# Reshaping a minibinder against a polynucleotide kinase

The binder covered a patch of a Hyphomicrobiales polynucleotide kinase where short helices and loops brought nonpolar side chains together with acidic and basic ones. It was a 67-residue minibinder that met this surface mainly through its third helix and its C-terminal tail.

Target sequence: MNMQAGADARIIYLDVDGVVTTVAYQRQAGRDRLNPVQVARVAALVREFDARVVVSSTWRVDDCRPTLIEAGLPETCFHPDWRTAILPTSRDAETGAMRPAEQAGRGDEISEHATRNRITRYLILDDVEVGPAHAGRHVRPMAECGLSEADGILARRLLAGMADAPPRMGRAGTVPSSVDLRSRRD

Starting binder: MTIPEAVEELAGDPDGDVEEIIDRIMERLPDERDRIRFWRALRRLQASSPSDKVLEAIFYLKANGVR

A model of the two together, with the target as the first chain:
């Protein structure tokens, strides 16, 4: 239904563990339970910015969207390509051990998804490092706490800064295309 | 190899070296999706029956690119 929105919408790349659930929460609330307060913070961002969600979590190995919806995400919030791909891991051919500096990571999977879908306006909610290619686009909760109120405020500010900037050109320069020359305000 | 078999191979060898066991399991779980499912099964086991060995396996799998 929202095919056009996926091409031009603000995207939230959403991790689950350490963001909208924690070990502590699940020990109290039960196996695979999501924290509805933290999900509500994501839902508020979705509603404010008409954003679409792409899942970038180990939970994406199976269809986790019903669980996220039950916990409070809007049913229609998911991007048509709702999850990042699981990229192959570089490994030592003899031992199978990974080479740390050459490992594909969470940030590479997000970059692949964003490139393939021509996404230019996105935020990452993830408790792990995603790399310098995503600088200024990452809110990183403390894994033992998950998404905090302060994290939500920062996420809102970053998403708001992705709105179209007024054209910076005066009468002296070439008219920029509306897509390629829009500036972000931070 | 099934995910329950993989879990049992780790949990059923209390004296074995965790990294060696995990490397052998990974050879028999070449699909990255099955590796993620294995990791998630270990996380669930750790929540219900905490174990230093399972925790070490969880960290080792994450260091080896499960994400």
């Amino acid at each position: 239904m929202n095919m056009q929105a996926g091409a031009d919408a603000r995207i939230i790349y959403l991790d689950v563990d350490g963001v909208v659930t924690t070990v502590a929460y699940q020990r109290q609330a039960g196996r695979d339970r999501l924290n509805p307060v933290q999900v509500a913070r994501v839902a508020a961002l979705v509603r404010e910015f008409d954003a679409r969600v792409v899942v970038s979590s180990t939970w994406r190995v199976d269809d986790c969207r019903p669980t996220l919806i039950e916990a409070g995400l809007p049913e229609t919030c998911f991007h048509p390509d709702w999850r990042t791909a699981i990229l192959p891991t570089s490994r030592d051919a003899e031992t199978g051990a990974m080479r740390p500096a050459e490992q594909a990571g969470r940030g590479d999977e997000i970059s692949e998804h964003a490139t393939r879908n021509r996404i230019t306006r996105y935020l990452i909610l993830d408790d792990v490092e995603v790399g310098p290619a995503h600088a200024g686009r990452h809110v990183r909760p403390m894994a033992e706490c998950g998404l905090s109120e302060a994290d939500g405020i920062l996420a809102r500010r970053l998403l708001a800064g992705m709105a179209d900037a007024p054209p910076r050109m005066g009468r002296a320069g070439t008219v920029p295309s509306s897509v390629d020359l829009r500036s972000r305000r931070d | 190899m099934t995910i329950p078999e993989a879990v049992e191979e780790l949990a059923g060898d209390p004296d074995g070296d965790v990294e060696e066991i995990i490397d052998r399991i990974m050879e028999r779980l070449p699909d990255e999706r099955d590796r993620i499912r294995f990791w998630r099964a270990l996380r669930r086991l750790q929540a219900s029956s905490p174990s230093d060995k399972v925790l070490e396996a969880i960290f080792y799998l994450k260091a080896n690119g499960v994400r």

All structures and binding effects described here were computed, not measured. Each mutant was built from the incumbent, the best design up to that point, and compared with it. Mutated positions always belong to the binder.

## R40->Q + R44->E

The predicted effect of R40->Q + R44->E was strongly negative. Both arginines, in helix 3, had formed salt bridges with target D32, and binder R40 had also lain against target T58 and W59. The mutant could not be placed reliably, plausibly because an acidic site had lost its positive partners.

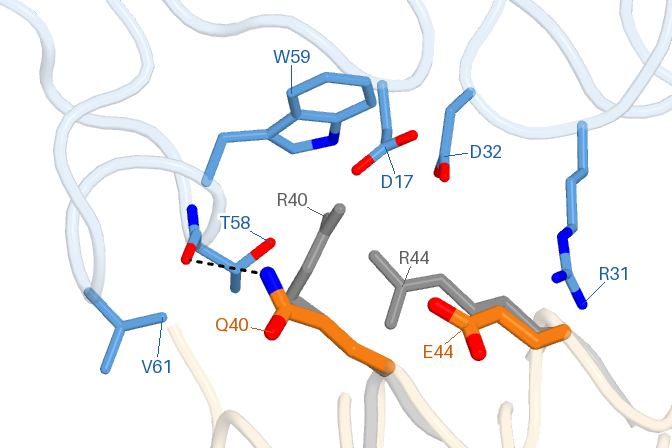
R40->Q + R44->E with target D17, R31, D32, T58, W59 and V61; close-ups show old side chains gray, new ones orange and target residues blue. Only one of the repeated predictions is pictured each time, with dashes for its possible hydrogen bonds; a bond that most other predictions lack is treated as absent in the text.

## P50->D + N64->K

With P50->D + N64->K, computed binding went up, and this mutant became the incumbent. Loop position 50 only grazed target R27 before and after, although aspartate offered a complementary charge. In helix 4, position 64 exchanged contact with target M98 for a faint touch on T89. These contacts did not clearly explain the gain.

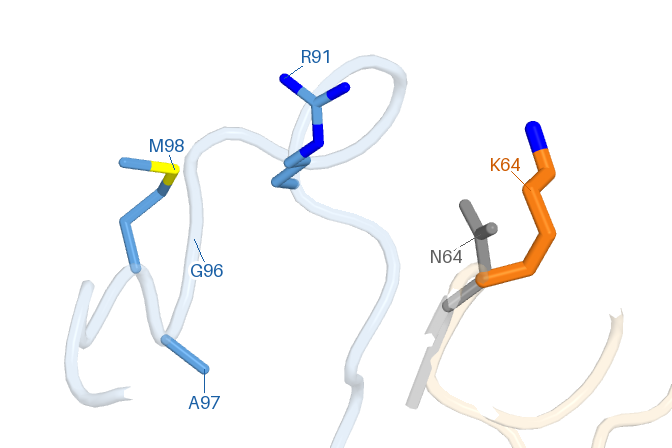
N64->K with target R91, G96, A97 and M98.

## L45->Y + R67->A

The L45->Y + R67->A mutant was expected to be a weaker binder. Position 45, in helix 3, made no lasting target contact in either form. The binder's terminal R67 had rested against target G105 and R106 and paired with E109. Alanine lacked that reach and charge, making it the likelier cause.

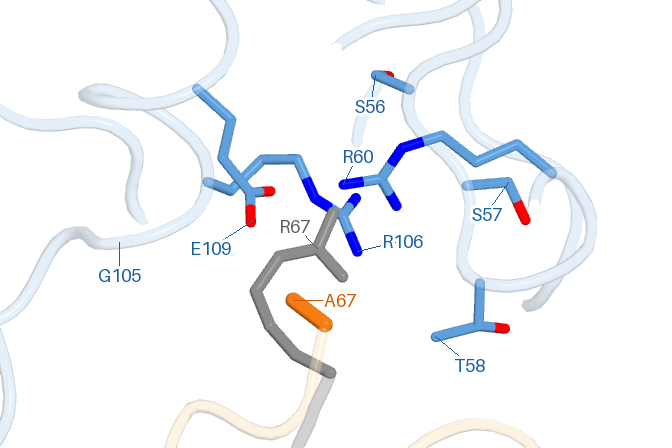
R67->A with target S56, S57, T58, R60, G105, R106 and E109.

## R43->A + G65->A

Computed binding fell sharply with R43->A + G65->A. Shortening position 43 in helix 3 removed a salt bridge to target D17. Loop position 65 lost its light touch on target T89, and binder R67 lost its pairing with target E109, perhaps because the tail needed glycine's flexibility.

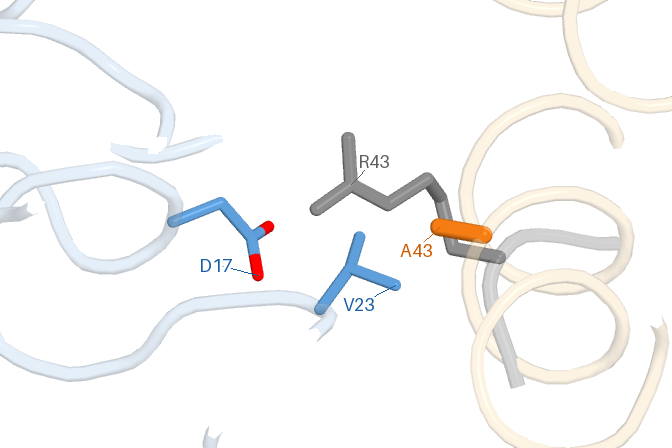
R43->A with target D17 and V23.

## E32->L + G65->H

For E32->L + G65->H, the predicted effect was strongly negative. Position 32, in helix 3, only brushed the target loop around I86 with either side chain. Histidine 65 made no persistent contact, and the binder adopted a different pose. Replacing the glycine was again a suspect, though it was not tested alone.

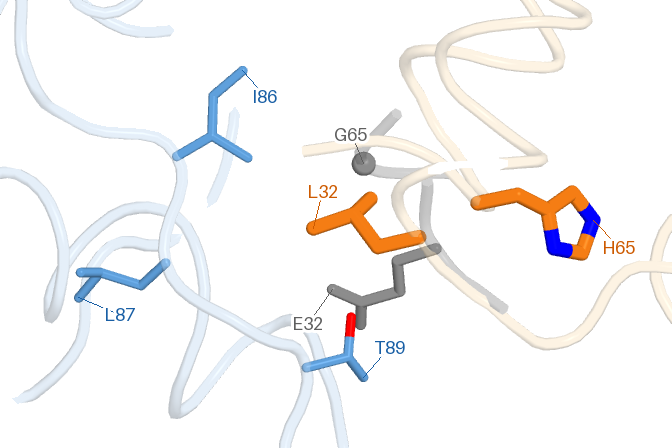
E32->L + G65->H with target I86, L87 and T89, the old binder overlaid on the new pose.

## A47->V + S48->E

A47->V + S48->E was expected to give a stronger binder and became the incumbent. At the end of helix 3, alanine had scarcely reached target V23, Q26 and R27. The bulkier valine settled against them and made a backbone hydrogen bond to R27. Position 48 turned a hydrogen bond with target R31 into a salt bridge, so better fit and charge pairing may both have helped.

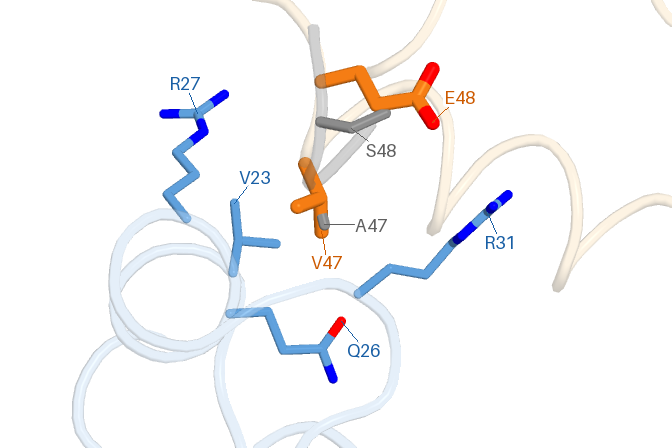
A47->V + S48->E with target V23, Q26, R27 and R31.

## I36->L + R43->N

Computed binding went down with I36->L + R43->N. In helix 3, leucine kept isoleucine's contacts with target T58, V61 and I86. The shorter, neutral asparagine gave up the salt bridge to target D17 and contact with V23, which pointed toward position 43. Backbone hydrogen bonds from binder V47 and R67 also disappeared.

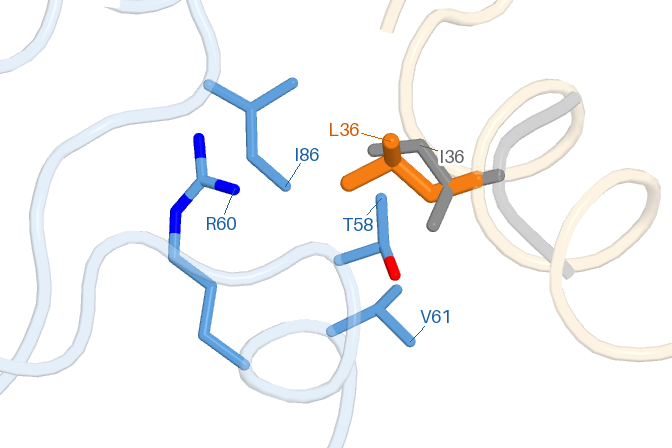
I36->L with target T58, R60, V61 and I86.

## Q46->W + V47->E

The Q46->W + V47->E mutant was expected to be a much weaker binder. Both helix 3 positions had contacted target V23 and R27. In a shifted pose, tryptophan met target Q26 and R31, while glutamate lay against R31, close to the like-charged D32. Binder I36 also left target T58. Added bulk and charge repulsion may have displaced the helix.

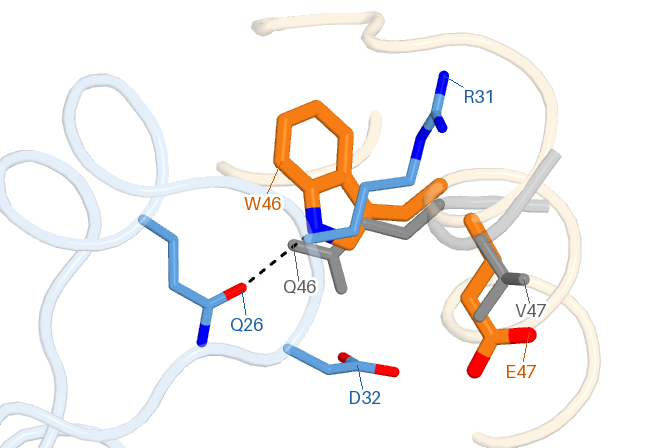
Q46->W + V47->E with target Q26, R31 and D32, the old binder overlaid on the new pose.

## W39->H + K64->L

W39->H + K64->L left computed binding about the same, and the incumbent stayed. Histidine preserved tryptophan's contact from helix 3 to target T58, suggesting that a smaller ring could serve. Leucine 64 found nonpolar company in target M98, but binder R67 lost its hydrogen bond to the target L87 backbone.

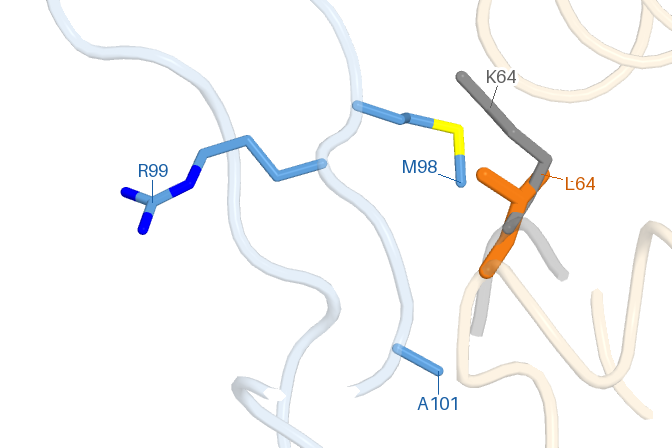
K64->L with target M98, R99 and A101.

## E48->D + K64->I

The predicted effect of E48->D + K64->I was neutral, so neither mutation was kept. The shorter acid still paired with target R31. Isoleucine reached target M98, while binder V47 lost contact with target V23. Once more, a nonpolar contact at position 64 brought no net gain.

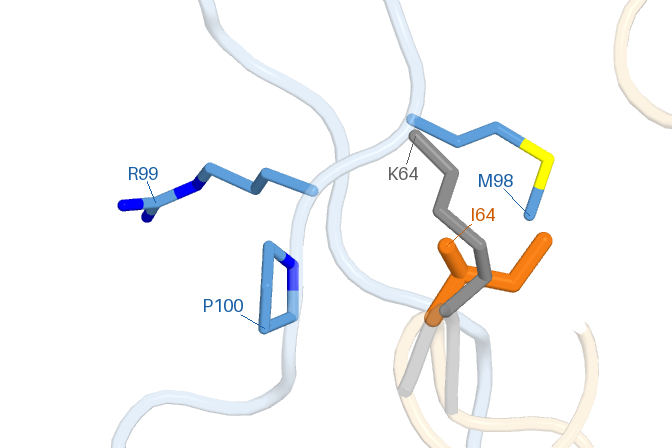
K64->I with target M98, R99 and P100.

## R37->K + R67->D

With R37->K + R67->D, computed binding went down. Lysine, in helix 3, still touched target V61 but lost arginine's salt bridge to D62. Binder R67 had paired with target E109 and hydrogen-bonded with R60, L87 and G105. Aspartate made only a backbone hydrogen bond to target R106, and its charge probably suited the E109 site poorly.

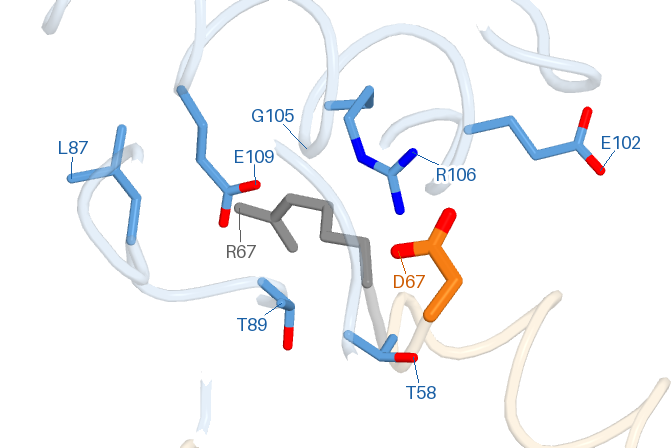
R67->D with target T58, L87, T89, E102, G105, R106 and E109.

## R40->Y + R44->K

R40->Y + R44->K had a negative predicted effect. Tyrosine left target D32, T58 and W59 for V61 and D62, and lysine 44 held no stable contact. The pose shifted and binder R43 took over pairing with target D32, apparently without making up for the original arginines.

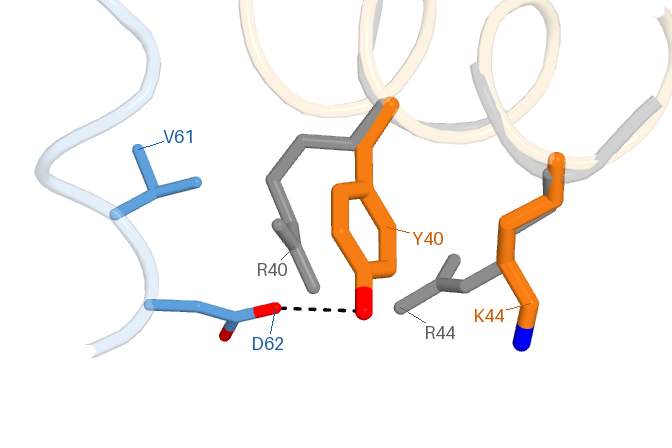
R40->Y + R44->K with target V61 and D62, the old binder overlaid on the new pose.

## R37->Y + R44->Y

Computed binding was essentially unchanged by R37->Y + R44->Y, and the incumbent remained. Tyrosine 37 kept contact with target V61, but the salt bridges from these positions to target D62 and D32 were gone. In a shifted pose, binder R40 paired with target D62 and binder R43 with target D32. Neighboring arginines thus seemed able to compensate.

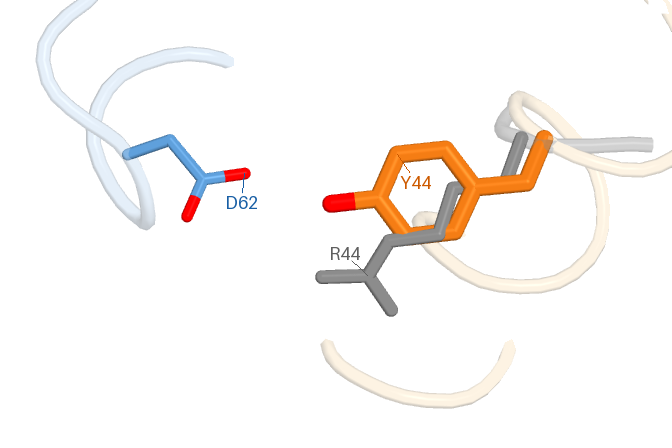
R44->Y with target D62, the old binder overlaid on the new pose.

## R40->E + R67->Q

A much weaker binder was expected from R40->E + R67->Q. Position 40 lost its pairing with target D32 and, in a different pose, placed its negative charge near target D62. Glutamine 67 still lay against target G105 and R106 but could not form the E109 salt bridge. Both charge changes probably hurt.

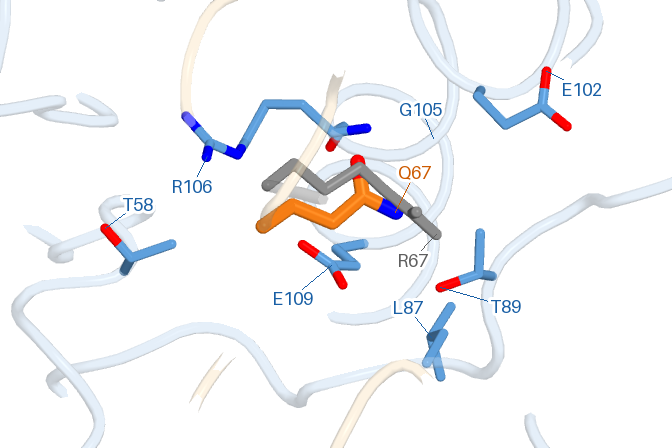
R67->Q with target T58, L87, T89, E102, G105, R106 and E109.

## W39->N + V47->S

The predicted effect was strongly negative for W39->N + V47->S. Asparagine hardly reached target T58, and serine retained only target Q26 from valine's contacts. The pose shifted, and binder R67 loosened its hold on target G105 and E109. The small polar replacements likely offered too little surface to seat helix 3.

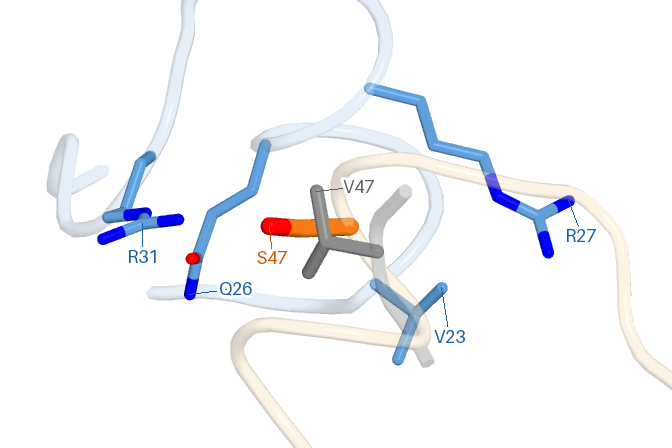
V47->S with target V23, Q26, R27 and R31.

## E32->P + R43->K

Computed binding went up with E32->P + R43->K, making this mutant the incumbent. Proline kept contact with target I86 but gave up glutamate's contact with P88 and hydrogen bonds to T89. Lysine only skimmed target D17 and V23, without the former salt bridge. These losses did not explain the gain, although proline may have stiffened the early part of helix 3, and lysine preserved a positive charge.

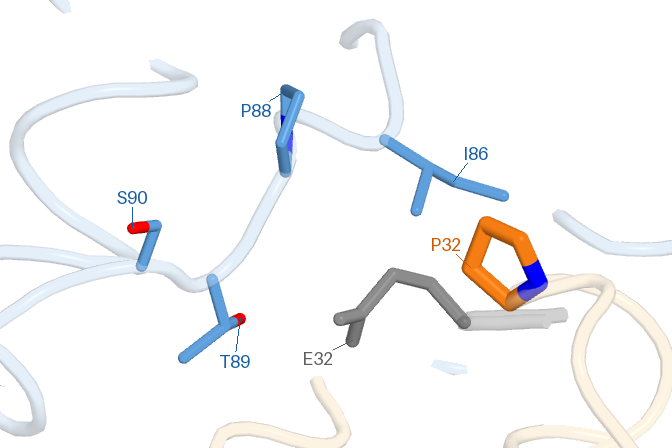
E32->P with target I86, P88, T89 and S90.

## R37->W + Q46->E

R37->W + Q46->E was expected to yield a weaker binder. Tryptophan lay against target V61 and D62 without a salt bridge, while glutamate kept glutamine's contacts with target V23 and R27. The pose shifted and binder R40 lost its pairing with target D32. Since tyrosine 37 had been tolerated, the lost charge at that position seemed an incomplete explanation.

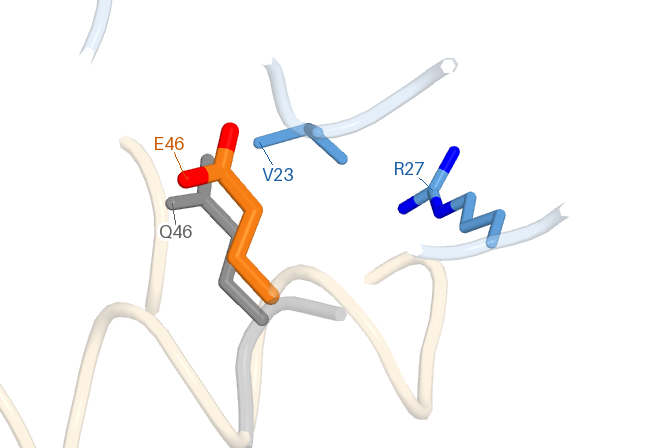
Q46->E with target V23 and R27.

## R40->K + V47->G

Computed binding dropped with R40->K + V47->G. Lysine moved from target D32, T58 and W59 to V61 and D62, and glycine lost valine's hold on target Q26 and R27. The pose shifted, with binder P32 leaving target I86. Keeping a positive charge at position 40 was not enough, at least with valine 47 gone.

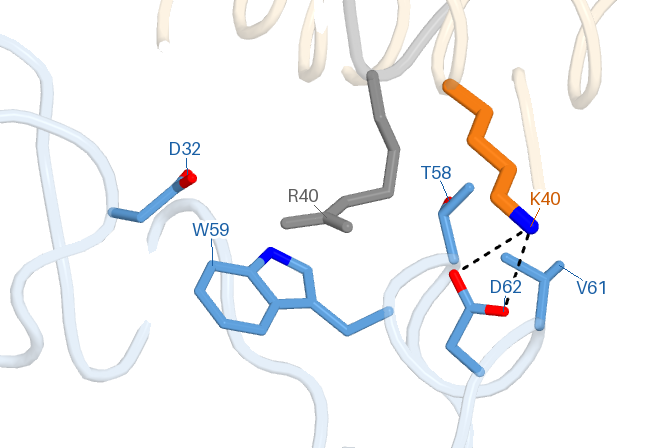
R40->K with target D32, T58, W59, V61 and D62.

## The resulting design

The best design carried E32->P + R43->K + A47->V + S48->E + P50->D + N64->K. It was expected to be a much stronger binder than the start, and its interface was predicted with confidence. In this model, binder D50 formed a salt bridge with target R27.

Final binder: MTIPEAVEELAGDPDGDVEEIIDRIMERLPDPRDRIRFWRALKRLQVESDSDKVLEAIFYLKAKGVR

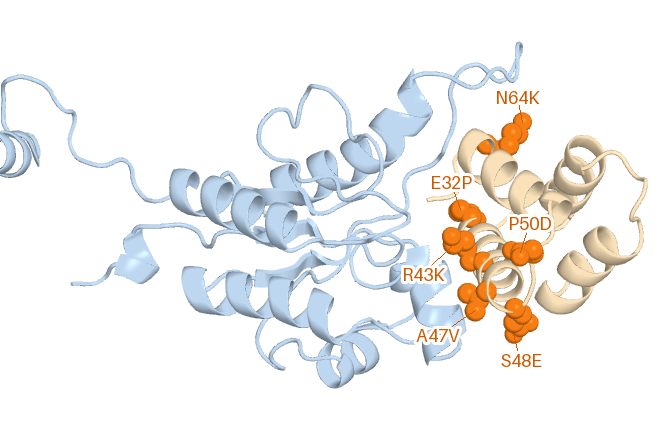
The whole final complex, with the target pale blue, the binder pale orange and side chains that differ from the start as orange spheres.

## What the target wanted

Because mutations came in pairs, preferences at single positions remained inferences. The predictions favored arginine at binder position 40, spanning target D32, T58 and W59, and at position 67, reaching target E109. Every mutant that replaced either had lower computed binding. Binder R37 and R44 also paired with target acids but could be exchanged together for tyrosines. Position 43 fared best with a positive side chain, even without a firm salt bridge.

Shape also appeared to matter. The favored helix 3 set proline 32 against target I86, isoleucine 36 against target T58, V61 and I86, an aromatic ring at 39 against target T58, and valine 47 against target Q26 and R27. Acids at binder positions 48 and 50 suited target R31 and R27.

The predictions argued against acids at binder positions 40, 44, 47 and 67, shrinking positions 39 and 47, and replacing glycine 65. They gave no reason to pursue target M98 with a nonpolar side chain at position 64.